# Side-chain swaps in a minibinder against a phage tail fibre protein

The target was the phage tail fibre protein N-terminal domain-containing protein.

Target sequence: MATKSVITKIRRKKMAEASHTTGTVAKITHIALGSGGVNADGIVIVPLAENVALKKEVVRKPYTSSTKTSDTSYEYTIKLEEDELVGTFISEMALIDEDGDVVAFSNFLAKGKDETEVTFTIEDNY

Starting minibinder: SEEERELLEALRQMSPRRRNVFYFAMKNEIRLARGEPIEIFRKGERVSEEEKEEIFRIIRQDPELRRLLLRHAKIYLEQYGRDQ

The two are predicted to dock like this:
């Protein structure tokens, strides 16, 4: 399997607080991309739920689109235009909520960004 | 080293434009390894011969970075192939 993902402890804490006290959980608003998802041999690193940030974040921006994928899942997409982040290798991404906390991490085999448009997708499953 | 020779061979197989982008990507990987922010690639930007020499000076002393960049070069060739 080329993709390794995890829901963060911070997100799980927020969900518990929503059920017990607040009644709401922060909306997902942004996707972050980074280059720290693989080790020196190019092997995908398993993300840890206790991590609070990408290892090597290179960009954070509002997600481009989202799609419901099941009764308990949504898929979020970020698009990089032809001129965005040229000369980087992307191997990790994170879902970011409106409080700025990471909801989920997804690490994958590195994608080299050249002068072509590319999209990245991360799924939020419950 | 042999990894340096393989990296140079991979670079030689890239088109001049893609090779330039890859050299820029090597600079950014070095910056990220040092905890520095990436540089933004601008259309028409070229990596100088002096910068290329510095890249190789750095990776000569850093086997892990050298191995990573070689792996990236091979992936880059696979992702973008040659249309000839």
């Amino acid at each position: 399997m080329a993709t390794k993902s995890v829901i963060t402890k911070i997100r799980r804490k927020k969900m518990a607080e929503a059920s017990h006290t607040t009644g709401t959980v922060a909306k997902i608003t942004h996707i972050a991309l980074g280059s720290g998802g693989v080790n020196a041999d190019g092997i995908v690193i398993v993300p840890l739920a206790e991590n609070v940030a990408l290892k090597k974040e290179v960009v954070r921006k509002p997600y481009t689109s989202s799609t419901k994928t099941s009764d308990t899942s949504y898929e979020y997409t970020i698009k990089l235009e032809e001129d965005e982040l040229v000369g980087t290798f992307i191997s990790e991404m994170a879902l970011i909520d409106e409080d700025g906390d990471v909801v989920a991490f997804s690490n994958f085999l590195a994608k080299g960004k050249d002068e072509t448009e590319v999209t990245f997708t991360i799924e939020d499953n419950y | 080293s042999e990894e340096e020779r393989e990296l140079l061979e991979a670079l030689r197989q890239m088109s001049p434009r893609r090779r330039n982008v890859f050299y820029f990507a090597m600079k950014n990987e070095i910056r990220l390894a040092r905890g520095e922010p990436i540089e933004i690639f601008r259309k028409g930007e070229r990596v100088s011969e002096e910068e290329k020499e510095e890249i190789f000076r750095i990776i000569r002393q850093d086997p892990e970075l050298r191995r990573l960049l070689l792996r990236h070069a091979k992936i880059y060739l696979e992702q973008y192939g040659r249309d000839q």

None of these binders was made or assayed, and all structures and binding effects are computed predictions.

## Trial 1: A25G+Y80A

A25G+Y80A registered as a rise in predicted affinity over the starting design. In binder helix 2, Ala25 had rested against target Gly87 and Phe89, which glycine only grazed. In helix 4, Tyr80 had hydrogen-bonded to target Gly112 and Asp114, whereas alanine made no lasting contact. Both swaps removed contacts, so the contacts did not explain the gain. The variant became the template, the best design so far and the basis for the next trial.

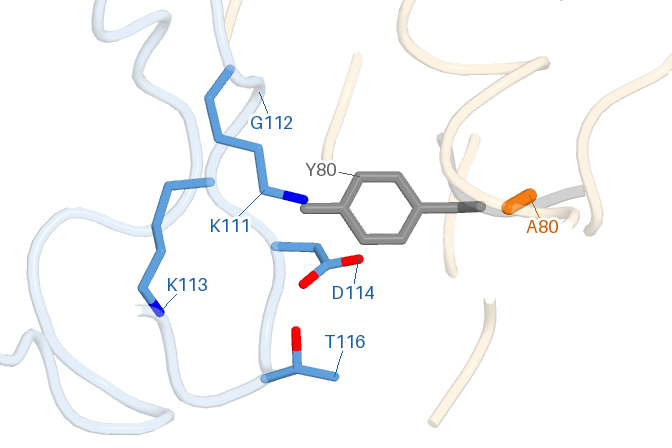
Y80A near target Lys111, Gly112 and Asp114, with the old side chain in gray, the new one in orange and target residues in blue. These views use one predicted model apiece and draw its polar contacts as dashes; some don't hold up in repeat predictions, and the text doesn't count them.

## Trial 2: L68P

The reading on L68P was a large loss in predicted affinity. Leu68, in binder helix 4, had lain against target Ala40 and shared a backbone-to-backbone hydrogen bond with it. Proline stayed against Ala40 without that bond, and binder Asn28 lost its hydrogen bond to the backbone of target Gly87. Proline lacks an amide hydrogen and tends to distort helices, either of which may have contributed. Leu68 was retained.

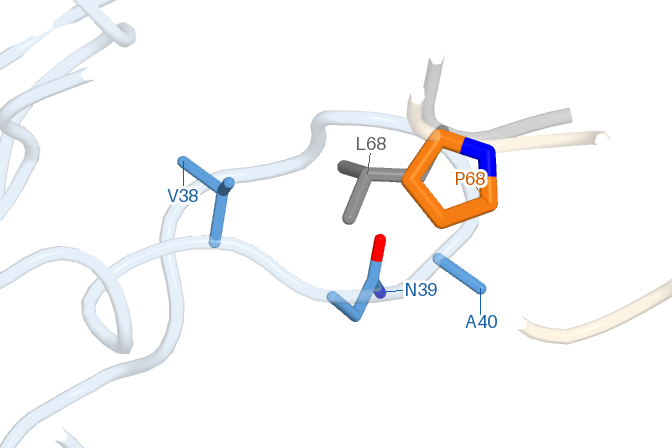
L68P beside target Val38, Asn39 and Ala40.

## Trial 3: F41Y+H72K

With F41Y+H72K in place, recognition of the target was predicted to deteriorate sharply. Phe41, in a binder loop, had contacted target Val86 and Glu115, and His72 in helix 4 had leaned on target Phe89. The variant could not be placed reliably on the target, so its contacts were unknown. An added hydroxyl near valine or a charged chain beside an aromatic ring may have been unfavorable, but the two were not separated. Neither swap was kept.

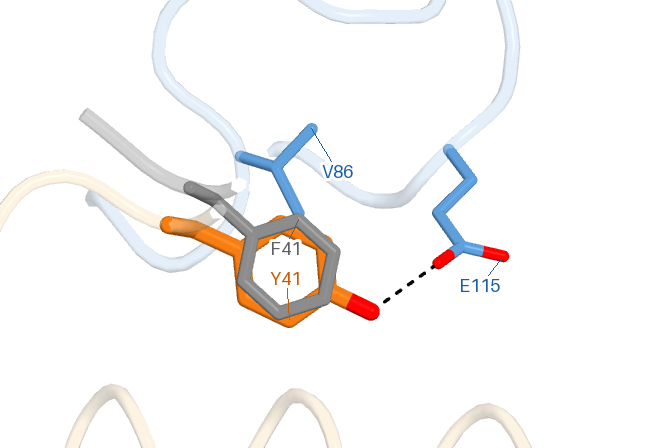
F41Y with target Val86 and Glu115.

## Trial 4: L68I

As for L68I, the binder ended up with weaker predicted binding. Like proline, isoleucine touched target Ala40 but lost the backbone hydrogen bond, and binder Asn28 and Glu29 lost their contacts with target Gly87 and Phe89. Both replacements suit a helix less well than leucine, suggesting that backbone geometry mattered here beyond hydrophobicity. The template was unchanged.

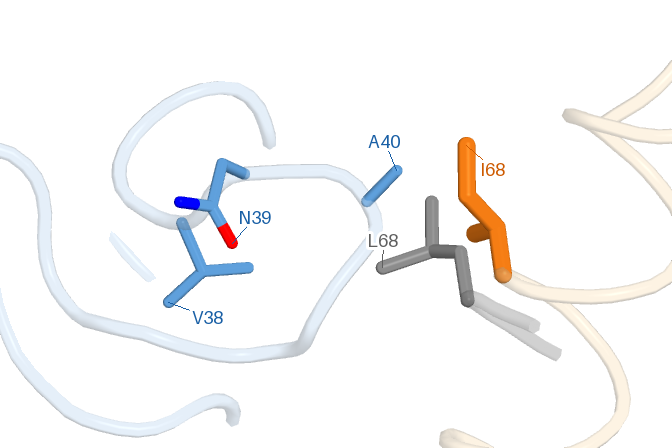
L68I beside target Val38, Asn39 and Ala40.

## Trial 5: A80Y

A80Y was flagged as raising predicted affinity. Where alanine had offered no stable contact, the restored tyrosine hydrogen-bonded to target Lys111 and the Gly112 backbone and lay against Asp114. A long ring with a polar tip appeared well suited to this polar stretch.

This variant became the template. It differed from the starting design only by A25G, which isolated glycine as the helpful swap in the first trial. Removing a methyl group may have eased the fit of helix 2 against target Gly87 and Phe89.

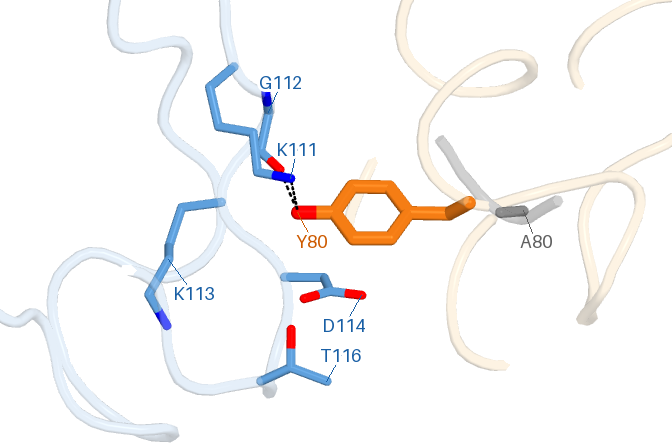
A80Y near target Lys111, Gly112 and Asp114.

## Trial 6: Y76F

Y76F read as a loss in predicted affinity. In binder helix 4, Tyr76 had contacted target Gly112, while phenylalanine also reached Phe89, Lys113 and Asp114. Across the interface, however, binder Val21, Asn28 and Glu29 each lost a contact. The more hydrophobic ring may have settled helix 4 onto the target at the expense of helix 2. The swap was not adopted here.

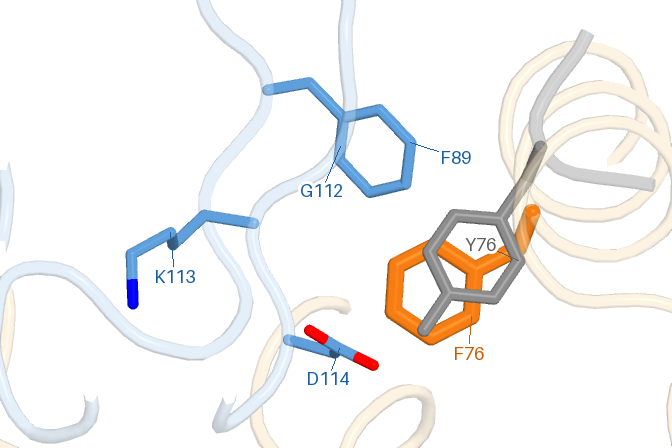
Y76F among target Phe89, Gly112, Lys113 and Asp114.

## Trial 7: A33E

With A33E made, recognition of the target was expected to continue essentially unaltered. Ala33, in binder helix 2, had no persistent partner. Glutamate formed a salt bridge with target Lys56, and binder Glu29 gained a hydrogen bond to target Ser35. Such polar pairs compete with water, which may explain why they brought no net benefit. Ala33 stayed in the template.

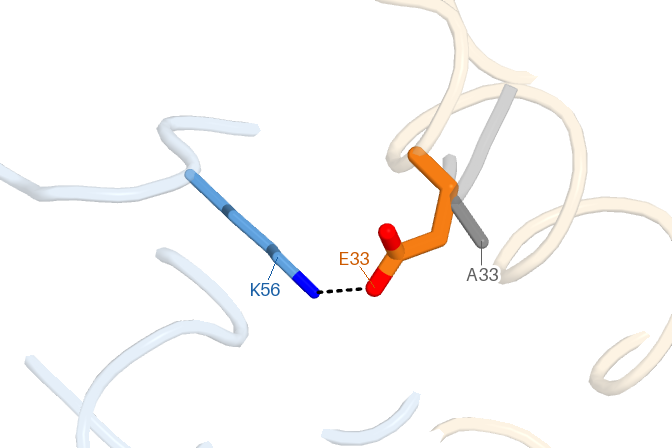
A33E with target Lys56.

## Trial 8: F22M+G25N+R71N

In the case of F22M+G25N+R71N, the binder came out worse in modelled binding. In helix 2, Met22 preserved the contact with target Phe89, and Asn25 pressed against Gly87 and Phe89 and bonded to the Gly87 backbone. In helix 4, Asn71 replaced arginine's packing with hydrogen bonds to the backbone of target Ala40 and Asp41. Binder Asn28 lost its own bond to Gly87, possibly displaced by the larger residue at position 25, although no swap was isolated. The set was discarded.

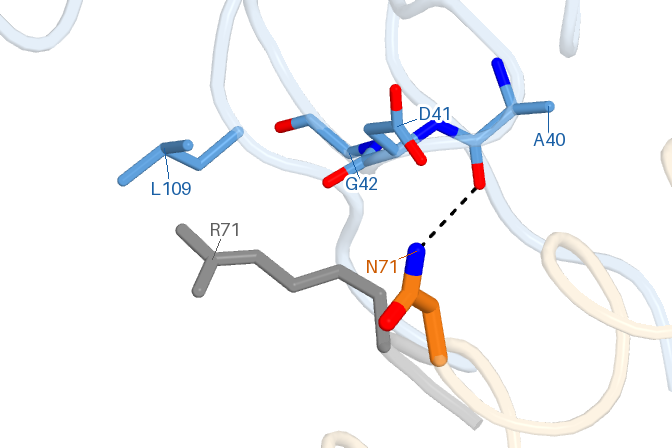
R71N near target Ala40, Asp41 and Gly42.

## Trial 9: L32Y

L32Y registered as a steep fall in predicted affinity. Leu32, in binder helix 2, had only brushed target Ser35. Tyrosine reached target Lys56, but the hydrogen bonds from binder Asn28 to target Gly87 and from binder Tyr80 to target Lys111 disappeared. Accommodating the bulky ring probably shifted the binder on the target. Leucine was kept.

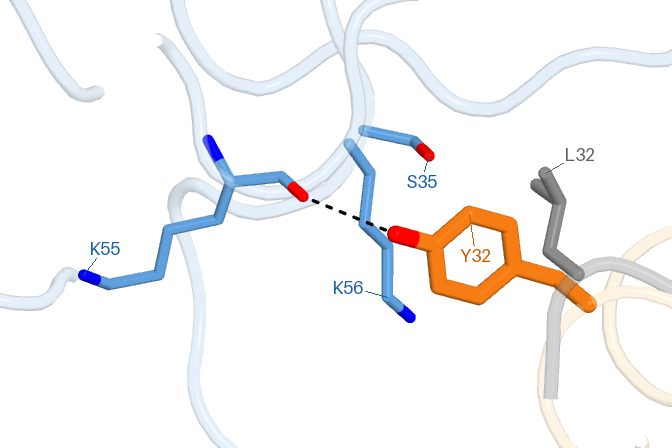
L32Y beside target Ser35, Lys55 and Lys56.

## Trial 10: R17K

The reading on R17K was no real difference in predicted affinity. Arg17, in binder helix 2, had formed a salt bridge with target Glu115. The shorter lysine scarcely reached that residue, and binder Val21 also lost contact with it. The bridge therefore seemed dispensable, at least while a positive charge remained nearby. The template retained arginine.

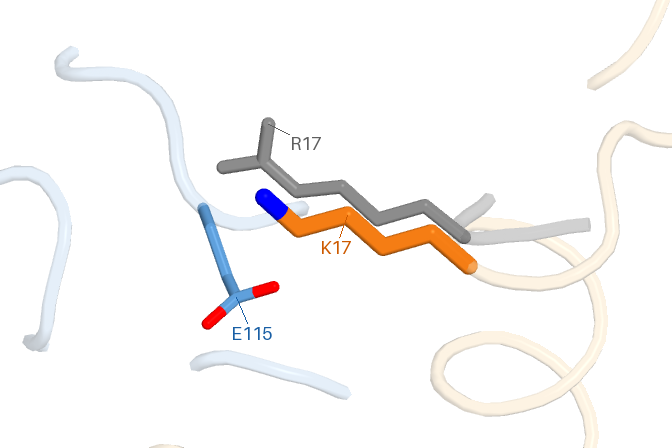
R17K with target Glu115.

## Trial 11: R18Y+F22I+I38L

Under R18Y+F22I+I38L, recognition of the target was predicted to deteriorate greatly. In binder helix 2, Tyr18 could not reproduce arginine's salt bridge with target Asp114, and Ile22 lost the contact that phenylalanine had made with target Phe89. In the loop, Leu38 skimmed target Leu85 and Thr88 much as isoleucine had. Binder Ile40 and Phe41 picked up target Asp83 while Asn28 released Gly87, suggesting a shifted binding position. No single swap could be blamed, and none was kept.

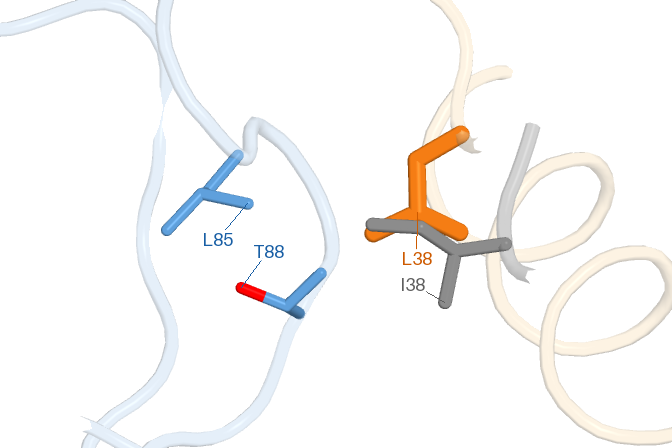
I38L beside target Leu85 and Thr88.

## Trial 12: F22L+F24M+R67E

As for F22L+F24M+R67E, the binder ended up with far weaker computed binding. In helix 2, Leu22 still met target Phe89, and position 24 remained only marginally in touch with target Val86. In helix 4, Glu67 gave up arginine's salt bridge with target Asp41, and the bridge from binder Arg18 to target Asp114 also vanished. Repulsion between Glu67 and Asp41 was a plausible cause, but could not be separated from the removal of two aromatic rings. The template stood.

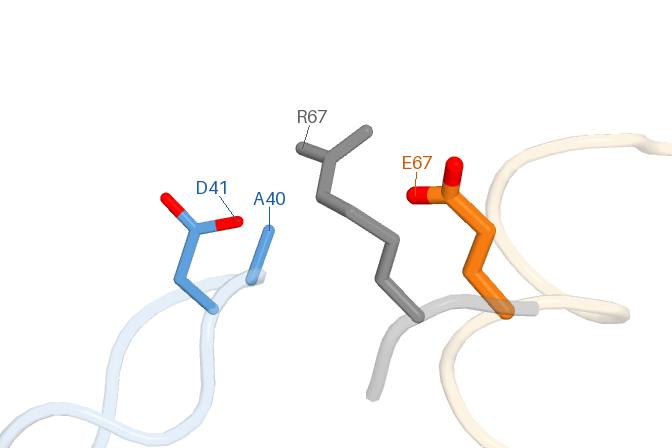
R67E with target Ala40 and Asp41.

## Trial 13: R71N

R71N on its own was flagged as a rise in predicted affinity. In the template, Arg71 of helix 4 had lain across target Asp41 and Gly42. Asparagine hydrogen-bonded to the backbone of Ala40 and Asp41, and binder Arg67 gained contact with Ala40. The short amide appeared to match the backbone of this target loop better than the long, flexible arginine. The swap was carried forward, and it implied that the loss in trial 8 involved F22M, G25N or both.

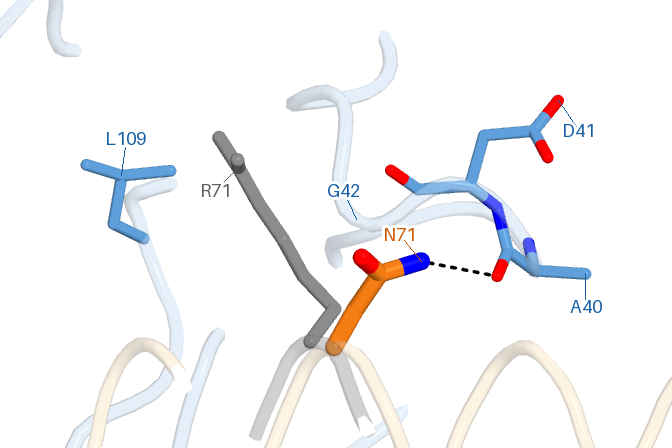
R71N near target Ala40, Asp41, Gly42 and Leu109.

## Trial 14: Y80F

Y80F read as a large loss in predicted affinity. Binder Tyr80 had hydrogen-bonded to target Lys111, Asp114 and the Gly112 backbone. Phenylalanine lay against Gly112 and Asp114 but formed none of those bonds, and binder Gln79 and Asn28 lost their bonds to the backbone of target Ala110 and Gly87. Because only the hydroxyl had been removed, that group probably anchored this end of helix 4. Tyrosine was retained.

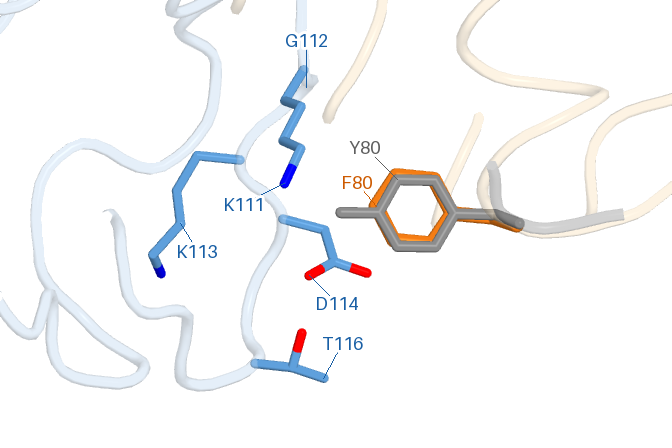
Y80F near target Lys111, Gly112 and Asp114.

## Trial 15: L11I+I75L+Y76F

With L11I+I75L+Y76F in place, recognition of the target was predicted to improve. Position 11, in binder helix 1, had no regular target contact before or after. In helix 4, Leu75 lightly touched target Leu109 as well as Ala110, and Phe76 added target Asp114 to tyrosine's contact with Gly112.

Y76F alone had been unfavorable in trial 6, but this time the helix 2 contacts survived. The difference may have come from Leu75, Ile11 or the Asn71 adopted in between, so no swap could be credited individually. All three entered the template.

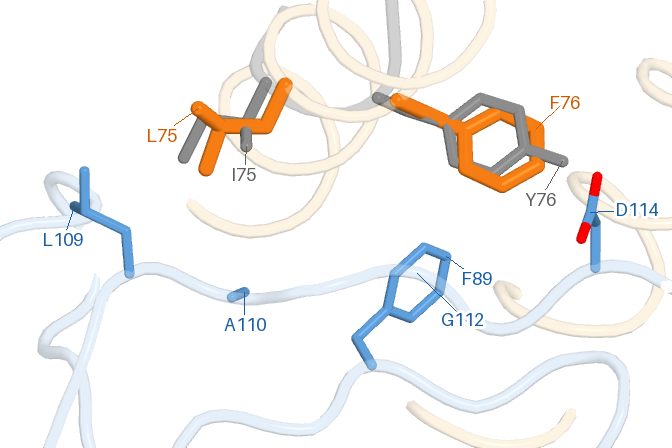
Y76F and I75L among target Phe89, Leu109, Ala110, Gly112 and Asp114.

## Trial 16: E64D+H72N

In the case of E64D+H72N, the binder came out far worse in modelled binding. Both helix 4 positions kept their partners, Asp64 touching target Ala40 and Asn72 touching target Phe89. Binder Phe76 gained contact with Phe89, while Val21, Asn28 and Glu29 in helix 2 each lost one. The smaller side chains may have let the binder tilt, but the local contacts did not explain the size of the loss. Both swaps were dropped.

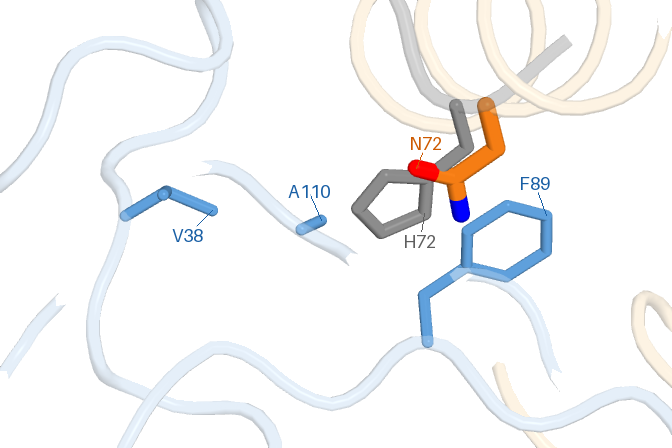
H72N with target Val38, Phe89 and Ala110.

## Trial 17: M26W+E29Y+Y80W

M26W+E29Y+Y80W registered as a severe drop in predicted affinity. In binder helix 2, Met26 had grazed target Phe89 and Glu29 had rested on it, while Tyr80 in helix 4 had bonded to target Lys111, Gly112 and Asp114. No dependable arrangement of the new complex emerged. Crowding around Phe89 and removal of the position 80 hydroxyl were both possible causes. The template was left as it was.

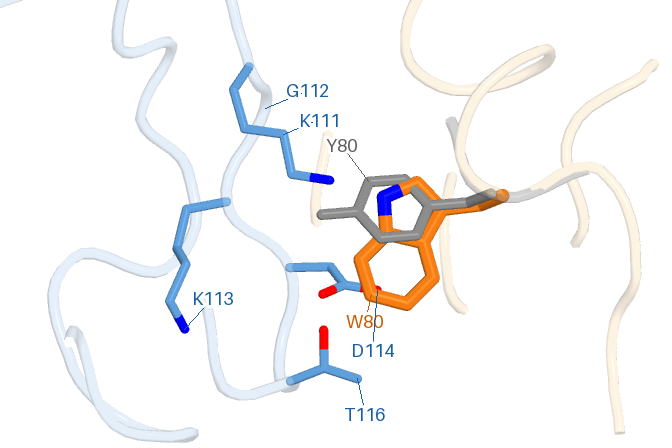
Y80W, overlaid on the template's pose, near target Lys111, Gly112 and Asp114.

## Trial 18: R18H+I38V

The reading on R18H+I38V was no appreciable change in predicted affinity. In binder helix 2, His18 exchanged arginine's salt bridge with target Asp114 for a hydrogen bond and close contact with the same residue. In the loop, Val38 met target Thr88 where isoleucine had met Val58. Each swap seemed to trade one interaction for a comparable one, although opposing effects could have cancelled. Neither was carried forward.

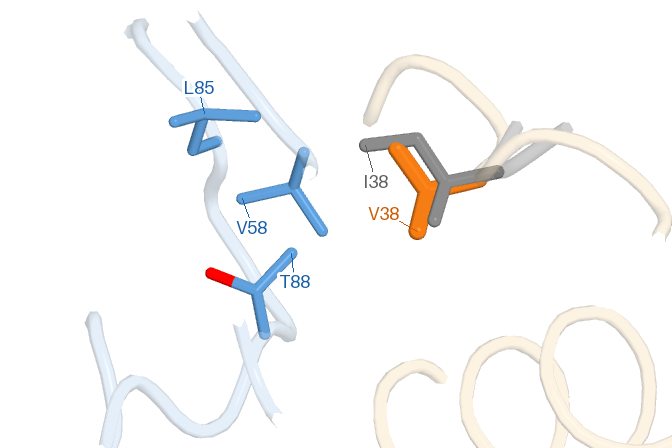
I38V among target Val58, Leu85 and Thr88.

## The design carrying L11I+A25G+R71N+I75L+Y76F

The best design overall was the template from trial 15. It was predicted to bind far better than the starting design, and its interface was modelled with confidence.

Final sequence: SEEERELLEAIRQMSPRRRNVFYFGMKNEIRLARGEPIEIFRKGERVSEEEKEEIFRIIRQDPELRRLLLNHAKLFLEQYGRDQ

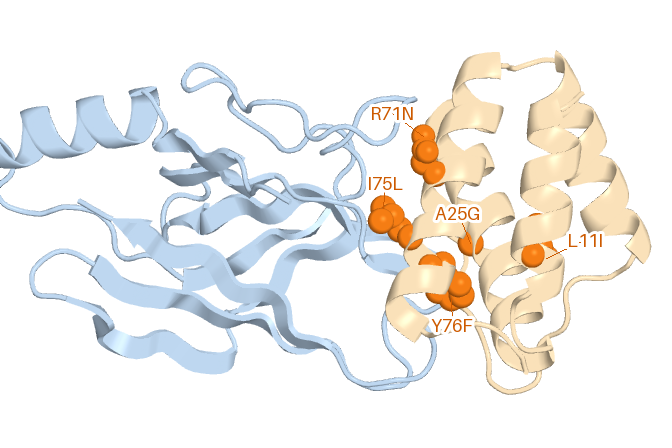
The whole final complex, with the target in pale blue, the binder in pale orange and side chains that differ from the start as orange spheres.

## What the predictions favored

The predictions favored a binder that seated helices 2 and 4 together. Binder Phe22, Glu29 and His72 surrounded target Phe89, while hydrophobic Val21 and Phe41 covered target Val86, and Leu32 and Ile38 met target Val58. Glycine was preferred to alanine at binder position 25. The hydrogen bond from binder Asn28 to the target Gly87 backbone was the most consistent sign of a good fit, since every poorer variant with a reliable model had lost it.

Along binder helix 4, the target loop from Ala40 to Gly42 was best served by a positive Arg67, a helix-compatible Leu68 and a short amide at Asn71. The target stretch from Ala110 to Asp114 favored hydrogen-bonding partners, namely Gln79 and especially Tyr80 with its hydroxyl. Phe76 was favored only in the company of Ile11, Asn71 and Leu75.

The predictions argued against proline or isoleucine at binder position 68, tyrosine at 32 and phenylalanine at 80. Combined swaps also cautioned, less directly, against replacing Phe22 or His72, reversing the charge at 67 or adding bulk around target Phe89. Salt bridges at binder positions 17, 18 and 33 appeared to matter little, and new contacts did not pay off when they cost the existing hydrogen bond to the target Gly87 backbone.